Biochemist: The target is a Bacillales protein annotated as "group-specific protein", possibly just one domain of it, and the binder is a helical minibinder of 83 residues.

Target: MREKKIRGIKRKTENMVNRIEENTLEFPTEFYNGYWHMHLPVGQGFISSDKTPRKAKRLCIQTLVDRAEYLKGLQPHDEEKYRVTVFITLPSLWNSQIIIFKGEDYFKDFFNRDSDYYKWIPLSDNRNIQTDWELAVPDDFAISGFKEVIDDEDGYYESEIWFIEEIK

Starting binder: MLEEILKKLRSKDIDDFTVEEMEEILEDLKAFLKEEGNHRMKASAKSYLKDLQENADEETIAKVKFFLFYMKQFLSAELKARQ

A model of the two together, with the target as the first chain:
Amino acid sequence: MREKKIRGIKRKTENMVNRIEENTLEFPTEFYNGYWHMHLPVGQGFISSDKTPRKAKRLCIQTLVDRAEYLKGLQPHDEEKYRVTVFITLPSLWNSQIIIFKGEDYFKDFFNRDSDYYKWIPLSDNRNIQTDWELAVPDDFAISGFKEVIDDEDGYYESEIWFIEEIK
Amino acid sequence: MLEEILKKLRSKDIDDFTVEEMEEILEDLKAFLKEEGNHRMKASAKSYLKDLQENADEETIAKVKFFLFYMKQFLSAELKARQ
């Protein structure tokens, strides 16, 4: 069992943090229907693996939260205020992202396509990603969590999804 | 497969895609995402493809175009990360 491949993991984690920061240096300019997304650039499964240490995943999640707050502070003057949200997936961080939008927020309705094979089930009230992962989340963000269930011809899959949303 | 899909998504303004073009891209996305093990995005692509095939009304088309914009951004980030 290869439990101590720490050197490669530390470097890969630092590279991931740097990429998140590099992709969030400036407030975005390319929006589609008022939405912009920055996906966590995990590549070929480094951060998506069950074997990736919890500490490495935490640092990536915390970086997304920190950069969301940073981008909130960079918001240009505008009559319509942009909203910033962090979307986190677990145990695989693949698809985790920062979302920025203006206008009405249809993001949750857009992805929660309740069907025979795809559902979001609210997590119980005693679950909170901030506590579970020891995150520093600014108090102007609200947290909600769901169990995502996929049960289709390719198999049965469960994951956790979390929204860390700027309070209106 | 990633580069081929991304080339299609970049070929024109997303608002200019026809229903037939969108269905083709969704089929490609579904196959790619299944092979990659991205079950969430594969399920979304499957759902949008079904909706579009059943009823290509203005609301459905708008939602599919938004999803294709989302996937364009996602695949761009994935391609960059793999290089």

What is the site like?

Structural biologist: It spans target strands, loops and helices. Aromatics such as Tyr32, His37, His39, Trp94 and Phe110 lie alongside Arg113 and the acidic Glu148, Asp152, Glu153 and Asp154. Every structure and effect on binding here is computed, not measured.

Biochemist: The first trial is Lys34Arg/Phe69Leu. Binder Lys34, in helix 2, forms a salt bridge with target Asp154; binder Phe69, in helix 4, rests on target Tyr32. Does this reduce predicted affinity?

Structural biologist: No, it seems steady, so the starting design remains the current lead. Arg34 pairs with target Glu153 as well as Asp154, and Leu69 still meets Tyr32. Each probably does its predecessor's job.

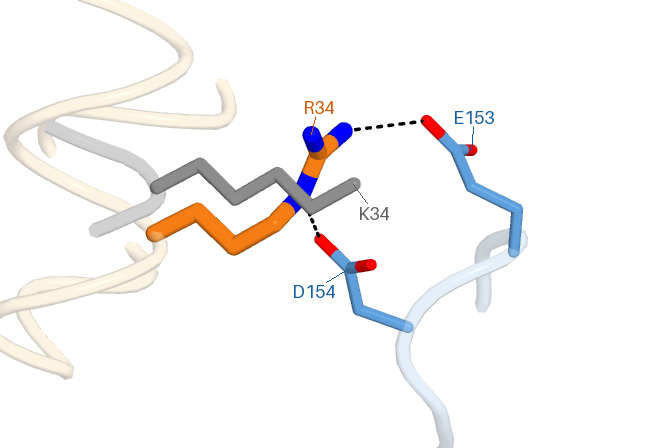
Lys34Arg near target Glu153 and Asp154, with the old side chain gray, the new one orange and target residues blue. Dashes in these pictures mark polar contacts in a single prediction; only those that persist from model to model count as bonds in the text.

Biochemist: Now Lys34Arg/Asn38Ala/Arg40Glu/Glu78Tyr. Besides Lys34's bridge, the binder's loop residue Asn38 hydrogen-bonds to target Asn95, Arg40 in helix 3 pairs with target Glu148, and Glu78 in helix 4 hydrogen-bonds to target Trp94. Positive, negative or null for predicted affinity?

Structural biologist: Negative, most likely. Arg34 keeps the bridge and Tyr78 meets target Gln44 and Trp94, but Ala38 loses the Asn95 bond and Glu40 faces Glu148. Repulsion between those acids may contribute.

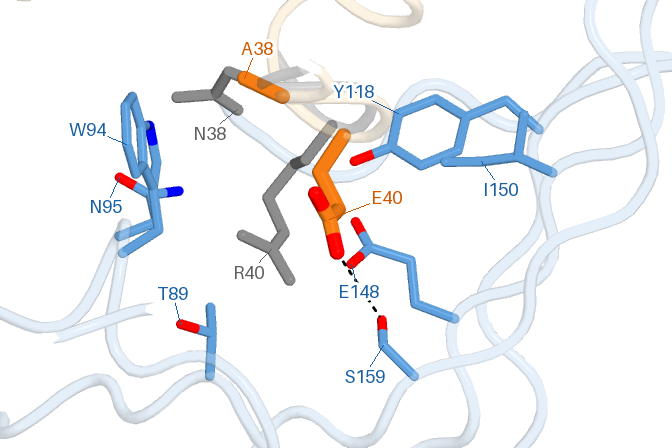
Arg40Glu and Asn38Ala with target Trp94, Asn95 and Glu148.

Biochemist: Lys34Leu/Asn38Thr replaces the binder's partners for target Asp154 and Asn95. Is it predicted to strengthen or weaken binding?

Structural biologist: To weaken it. Leu34 makes no lasting contact, and Thr38 touches target Trp94 without bonding to Asn95. Either lost polar interaction could be responsible.

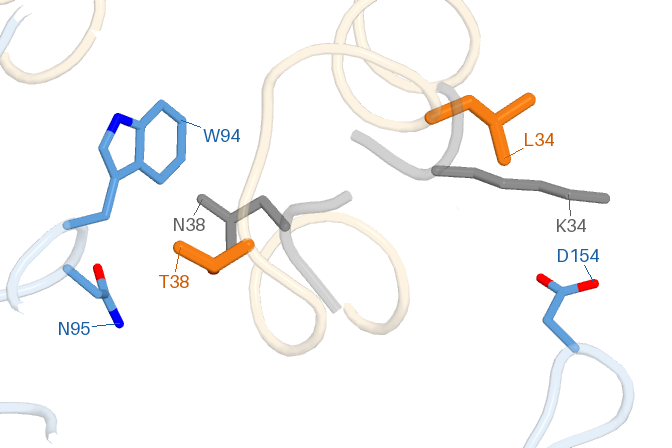
Asn38Thr and Lys34Leu with target Trp94, Asn95 and Asp154.

Biochemist: Binder Met41, in helix 3, lies against target Asn95 and Phe111. Assess whether Met41Gln damages modelled binding.

Structural biologist: It does. Gln41 only grazes target Trp94 and Asn95, and leaves Phe111. This spot probably prefers a nonpolar side chain to an amide that is costly to strip of water.

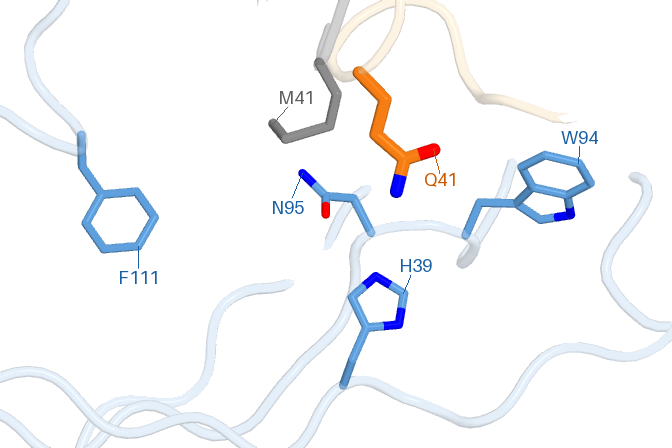
Met41Gln with target Trp94, Asn95 and Phe111.

Biochemist: Take Arg40Leu/Met41Leu/Ser47Glu/Phe69Tyr. Binder Ser47, in helix 3, hydrogen-bonds to target Arg113 and Tyr117; the other three meet target Glu148, Asn95 and Tyr32, respectively. Does predicted affinity fall?

Structural biologist: No, it seems to rise, and this becomes the current lead. Leu40 leans on Glu148 without a salt bridge, Leu41 keeps Asn95, and Tyr69 keeps Tyr32. Glu47 lies along Arg113 and hydrogen-bonds to target Ser115 and Tyr117. An acid plausibly suits that polar, positive corner, but no single change can take the credit.

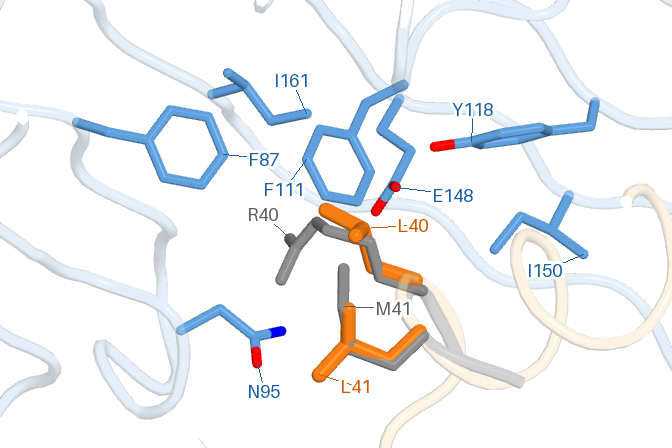
Arg40Leu and Met41Leu with target Phe87, Asn95, Phe111 and Glu148.

Biochemist: Binder Leu41 now touches target Asn95. How would you rate Leu41Phe for predicted affinity?

Structural biologist: Negative, most likely. Phe41 touches the same residue and gains no partner for its extra bulk. The contacts don't really explain the drop.

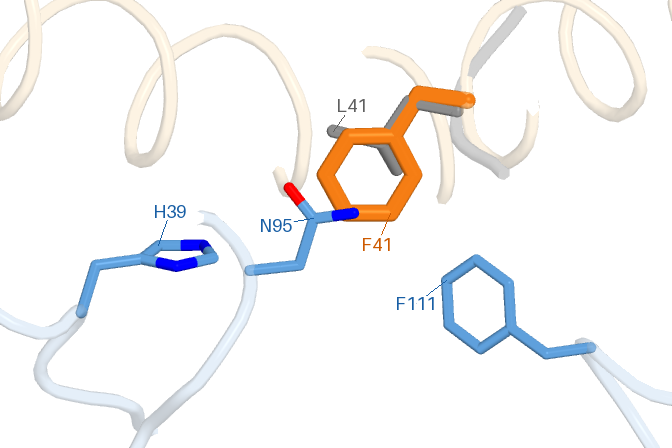
Leu41Phe with target His39, Asn95 and Phe111.

Biochemist: Binder Lys42, in helix 3, bridges target Asp152 and Asp154. Should we expect Lys42Glu to strengthen or weaken binding?

Structural biologist: Expect it to weaken. The bridges vanish, Glu42 sits near Asp154, and binder Lys46 trades target Glu153 for Asp154. This acidic stretch apparently wants a positive charge opposite it.

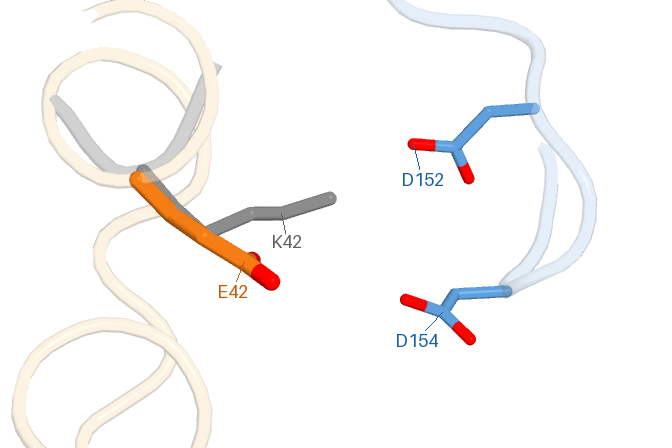
Lys42Glu with target Asp152 and Asp154.

Biochemist: Next is Lys34Tyr/Glu36Arg/Leu40Ile/Tyr69Phe. Binder Glu36, in helix 2, touches target Trp94 and makes a backbone hydrogen bond with Gln44; the others meet target Asp154, Glu148 and Tyr32. Is modelled binding damaged?

Structural biologist: Yes, it suffers badly. Tyr34 touches Asp154 without a salt bridge, and Arg36 keeps Trp94 but loses the Gln44 bond. Ile40 and Phe69 retain their partners. The lost polar contacts may matter, as may isoleucine's branching close to the backbone, which helices accommodate less readily.

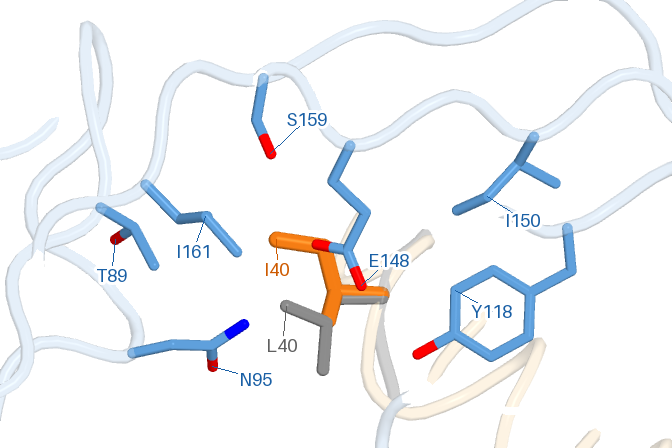
Leu40Ile with target Tyr118, Glu148 and Ile150.

Biochemist: Consider His39Lys/Leu41Phe/Tyr48Phe/Glu78Asn. In helix 3, binder His39 touches target Tyr157, Leu41 meets target Asn95, and Tyr48 hydrogen-bonds to the backbone of target Phe110. Binder Glu78 bonds to target Trp94. Does predicted affinity decrease?

Structural biologist: Yes, it seems to. Lys39 and Asn78 preserve those contacts, and Phe41 adds target His39, but Phe48 lacks the hydroxyl for the backbone bond. Still, Leu41Phe alone already sets this lead back, so the others may not be to blame.

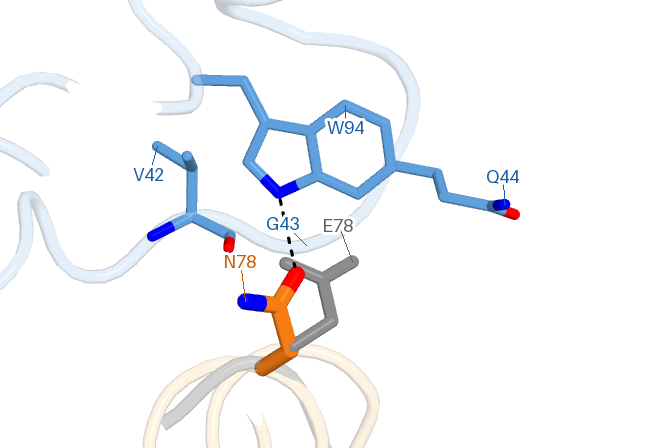
Glu78Asn with target Gly43, Gln44 and Trp94.

Biochemist: In Leu40Ile/Lys42Met/Lys65Tyr/Arg82Lys, binder Leu40 starts against target Glu148 and Lys42 against the aspartates. In helix 4, binder Lys65 just brushes target Tyr32, and Arg82 has no consistent partner. What is your rating for predicted affinity?

Structural biologist: Strongly negative, most likely. The binder cannot be placed reliably, so there are no new contacts to read. Losing Lys42's charge is a reasonable suspect, as is Ile40 again.

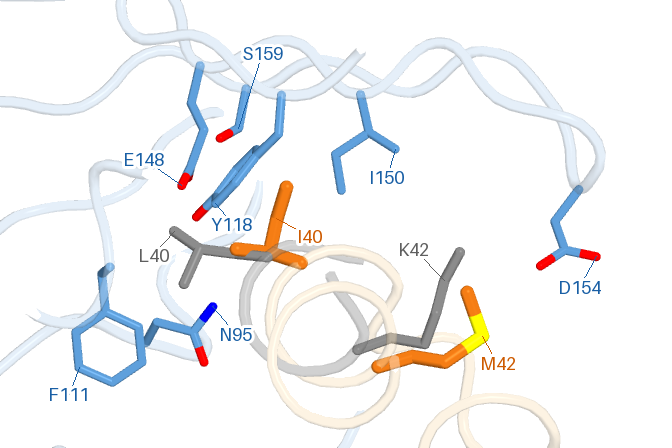
Leu40Ile and Lys42Met with target Glu148, Ile150 and Asp154.

Biochemist: Leu40Ala/Phe66Met shrinks the binder's contact with target Glu148 and replaces a helix 4 ring lying against target Tyr32, Tyr35 and Phe110. Is predicted binding stronger or weaker?

Structural biologist: Neither; it stays about the same, and the current lead stands. Ala40 scarcely reaches the target, while Met66 keeps those aromatic partners. Position 40 may not need bulk, and flexible methionine seems able to substitute for the ring.

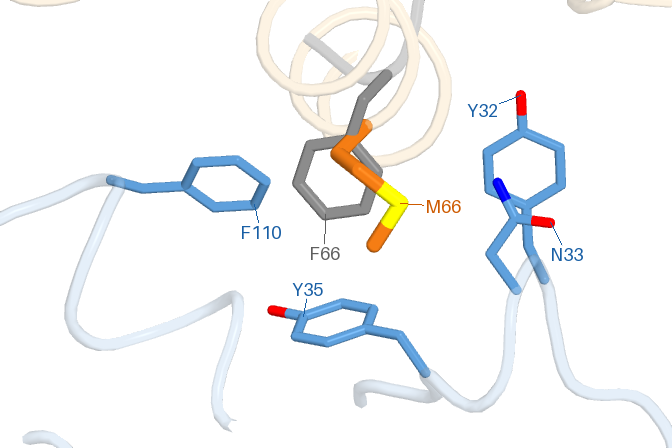
Phe66Met with target Tyr32, Tyr35 and Phe110.

Biochemist: In helix 3, binder Ala43 touches target Tyr118 and Ile150, while Lys46 lies on target Tyr117 and pairs with Asp152 and Glu153. Assess whether Ala43Ile/Lys46Leu harms modelled binding.

Structural biologist: It does. Ile43 adds Tyr117 and Leu46 keeps it, but position 46 loses its salt bridges. Extra nonpolar contact apparently cannot compensate, though crowding at 43 is also possible.

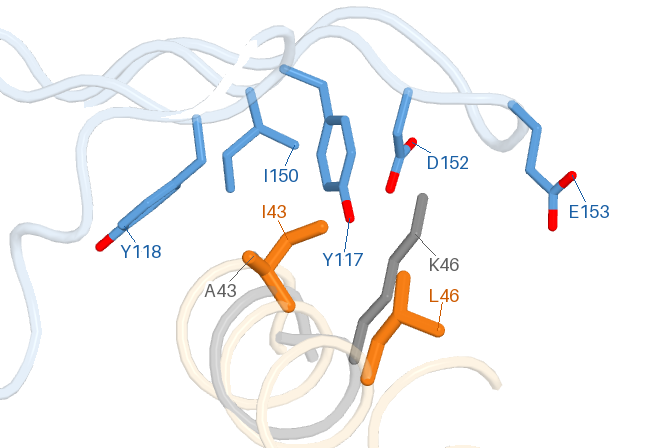
Ala43Ile and Lys46Leu with target Tyr117, Tyr118, Asp152 and Glu153.

Biochemist: What about Leu40Ile/Lys42Arg/Tyr69Leu/Gln73Met? The first three binder residues meet target Glu148, the aspartates and Tyr32, and Gln73 in helix 4 touches target His37. Is predicted affinity reduced?

Structural biologist: Yes, sharply, it seems. Ile40 and Arg42 keep their partners, and Met73 adds Tyr32. Leu69 slips off Tyr32, and binder Asp15 loses its hydrogen bond to that ring. Yet Leu69 is tolerated in the first trial, whereas every Ile40 variant fares much worse. That casts suspicion on isoleucine without isolating it.

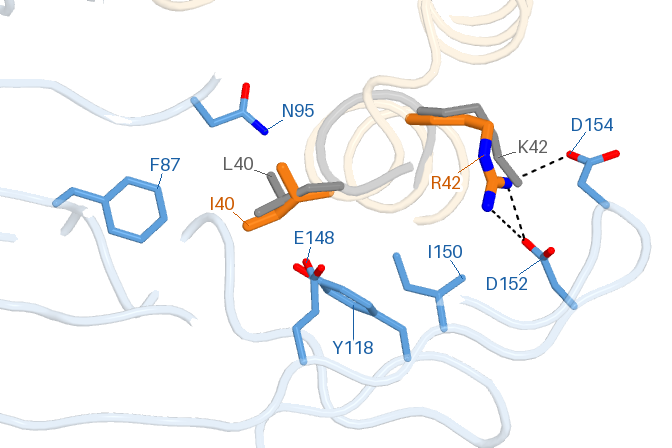
Leu40Ile and Lys42Arg with target Glu148, Asp152 and Asp154.

Biochemist: Now Lys46Arg/Tyr70Asp. Binder Lys46 meets target Tyr117, Asp152 and Glu153. Binder Tyr70, in helix 4, sits among target His37, His39 and Phe111 and hydrogen-bonds to Gln97. Is the predicted effect positive, negative or null?

Structural biologist: Positive, most likely, making this the current lead. Arg46 keeps Glu153 and hydrogen-bonds to Tyr117. Asp70 gives up Gln97 and Phe111 but touches His37 and hydrogen-bonds to target His39. A small acid may complement the histidines better than a large ring, though Arg46 could account for the gain.

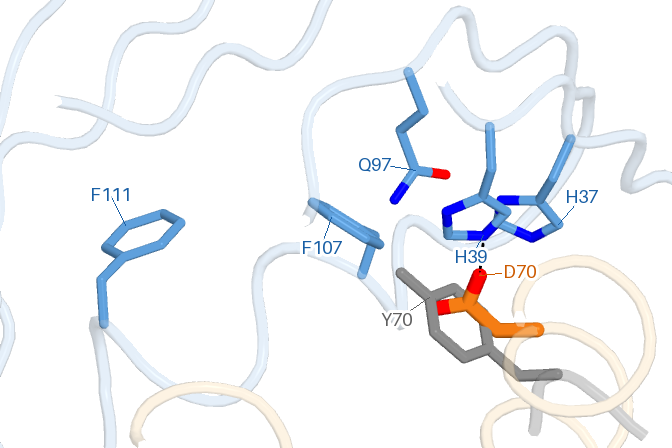
Tyr70Asp with target His37, His39, Gln97 and Phe111.

Biochemist: Take Asn38Phe/Phe66Leu/Asp70Arg/Lys80Arg. Binder Asn38 touches target Trp94, Phe66 now sits among target Tyr35, His37, Tyr106 and Phe107, and Asp70 engages the histidines. Lys80, in helix 4, skims target Arg19. Is binding predicted to strengthen or weaken?

Structural biologist: To weaken greatly. Phe38 keeps Trp94, and Leu66 meets target Tyr32, Tyr35 and Phe110. Arg70 reaches target Phe111 but loses the His39 bonds, while Arg80 approaches the like-charged Arg19. Both arginines are plausible causes.

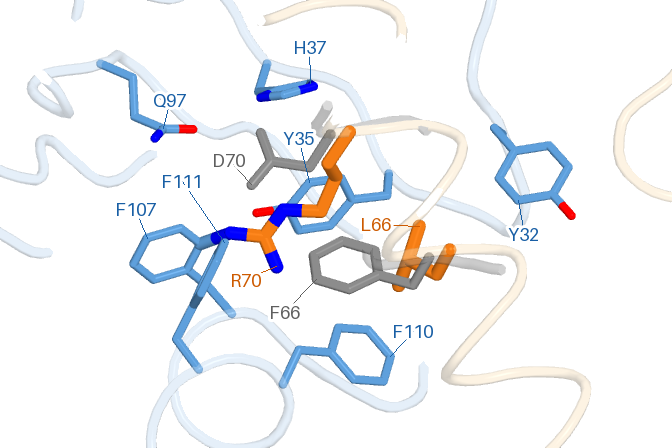
Asp70Arg and Phe66Leu with target Tyr35, His37, Phe110 and Phe111.

Biochemist: In the current lead, binder Leu41 still touches target Asn95. Does Leu41Phe damage modelled binding here?

Structural biologist: It doesn't; predicted binding improves, and the change is kept. Phe41 meets target His39 as well as Asn95. The same change hurts the earlier lead, so perhaps replacing bulky Tyr70, another neighbour of target His39, makes room. That is an inference: Arg46 also differs, and Phe41 reaches His39 in one losing variant too.

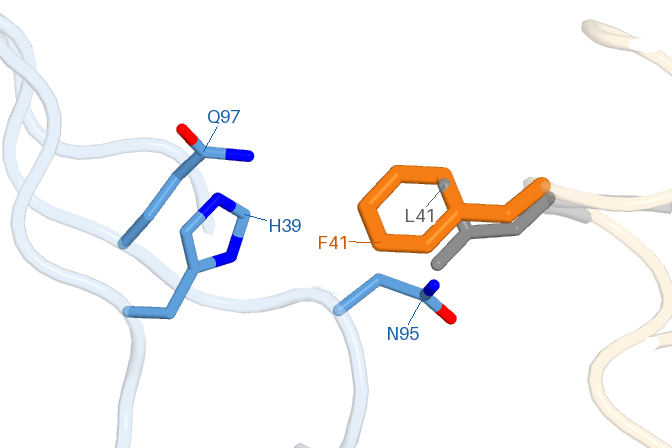
Leu41Phe with target His39, Asn95 and Gln97.

Biochemist: Which design is best overall?

Structural biologist: That one, carrying Arg40Leu/Met41Phe/Lys46Arg/Ser47Glu/Phe69Tyr/Tyr70Asp. It is predicted to bind far better than the start, with a confidently modelled interface.

Final binder: MLEEILKKLRSKDIDDFTVEEMEEILEDLKAFLKEEGNHLFKASAREYLKDLQENADEETIAKVKFFLYDMKQFLSAELKARQ

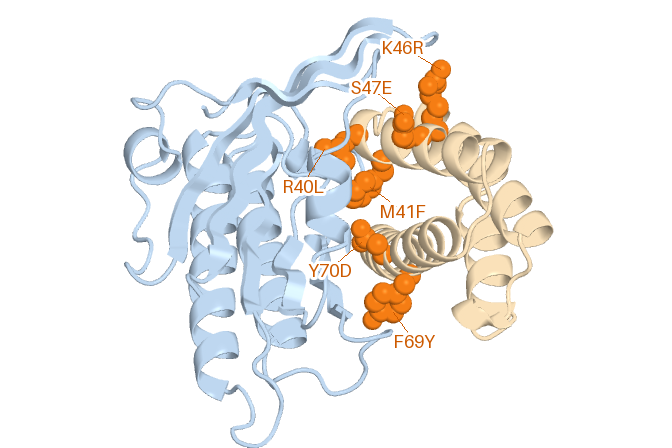
The whole final complex, with the target pale blue, the binder pale orange and side chains that differ from the start as orange spheres.

Biochemist: So what does this target want from a binder?

Structural biologist: The predictions favor positive side chains at binder positions 34, 42 and 46, facing target Asp152 through Asp154, and glutamate at 47, paired with target Arg113. They favor leucine at 40, though alanine seems tolerated, and a nonpolar residue at 41, with phenylalanine helping only alongside Arg46 and Asp70. That aspartate hydrogen-bonds to both target His37 and His39. Binder Phe66 and Tyr69 cover the aromatic patch around target Tyr32, while Asn38 and Glu78 bond to target Asn95 and Trp94.

The clearest things to avoid are glutamate at 42 and glutamine at 41. With evidence only from combined changes, the predictions also disfavor isoleucine or glutamate at 40, arginine at 70, replacing Asn38, and removing the charge at 34 or 46.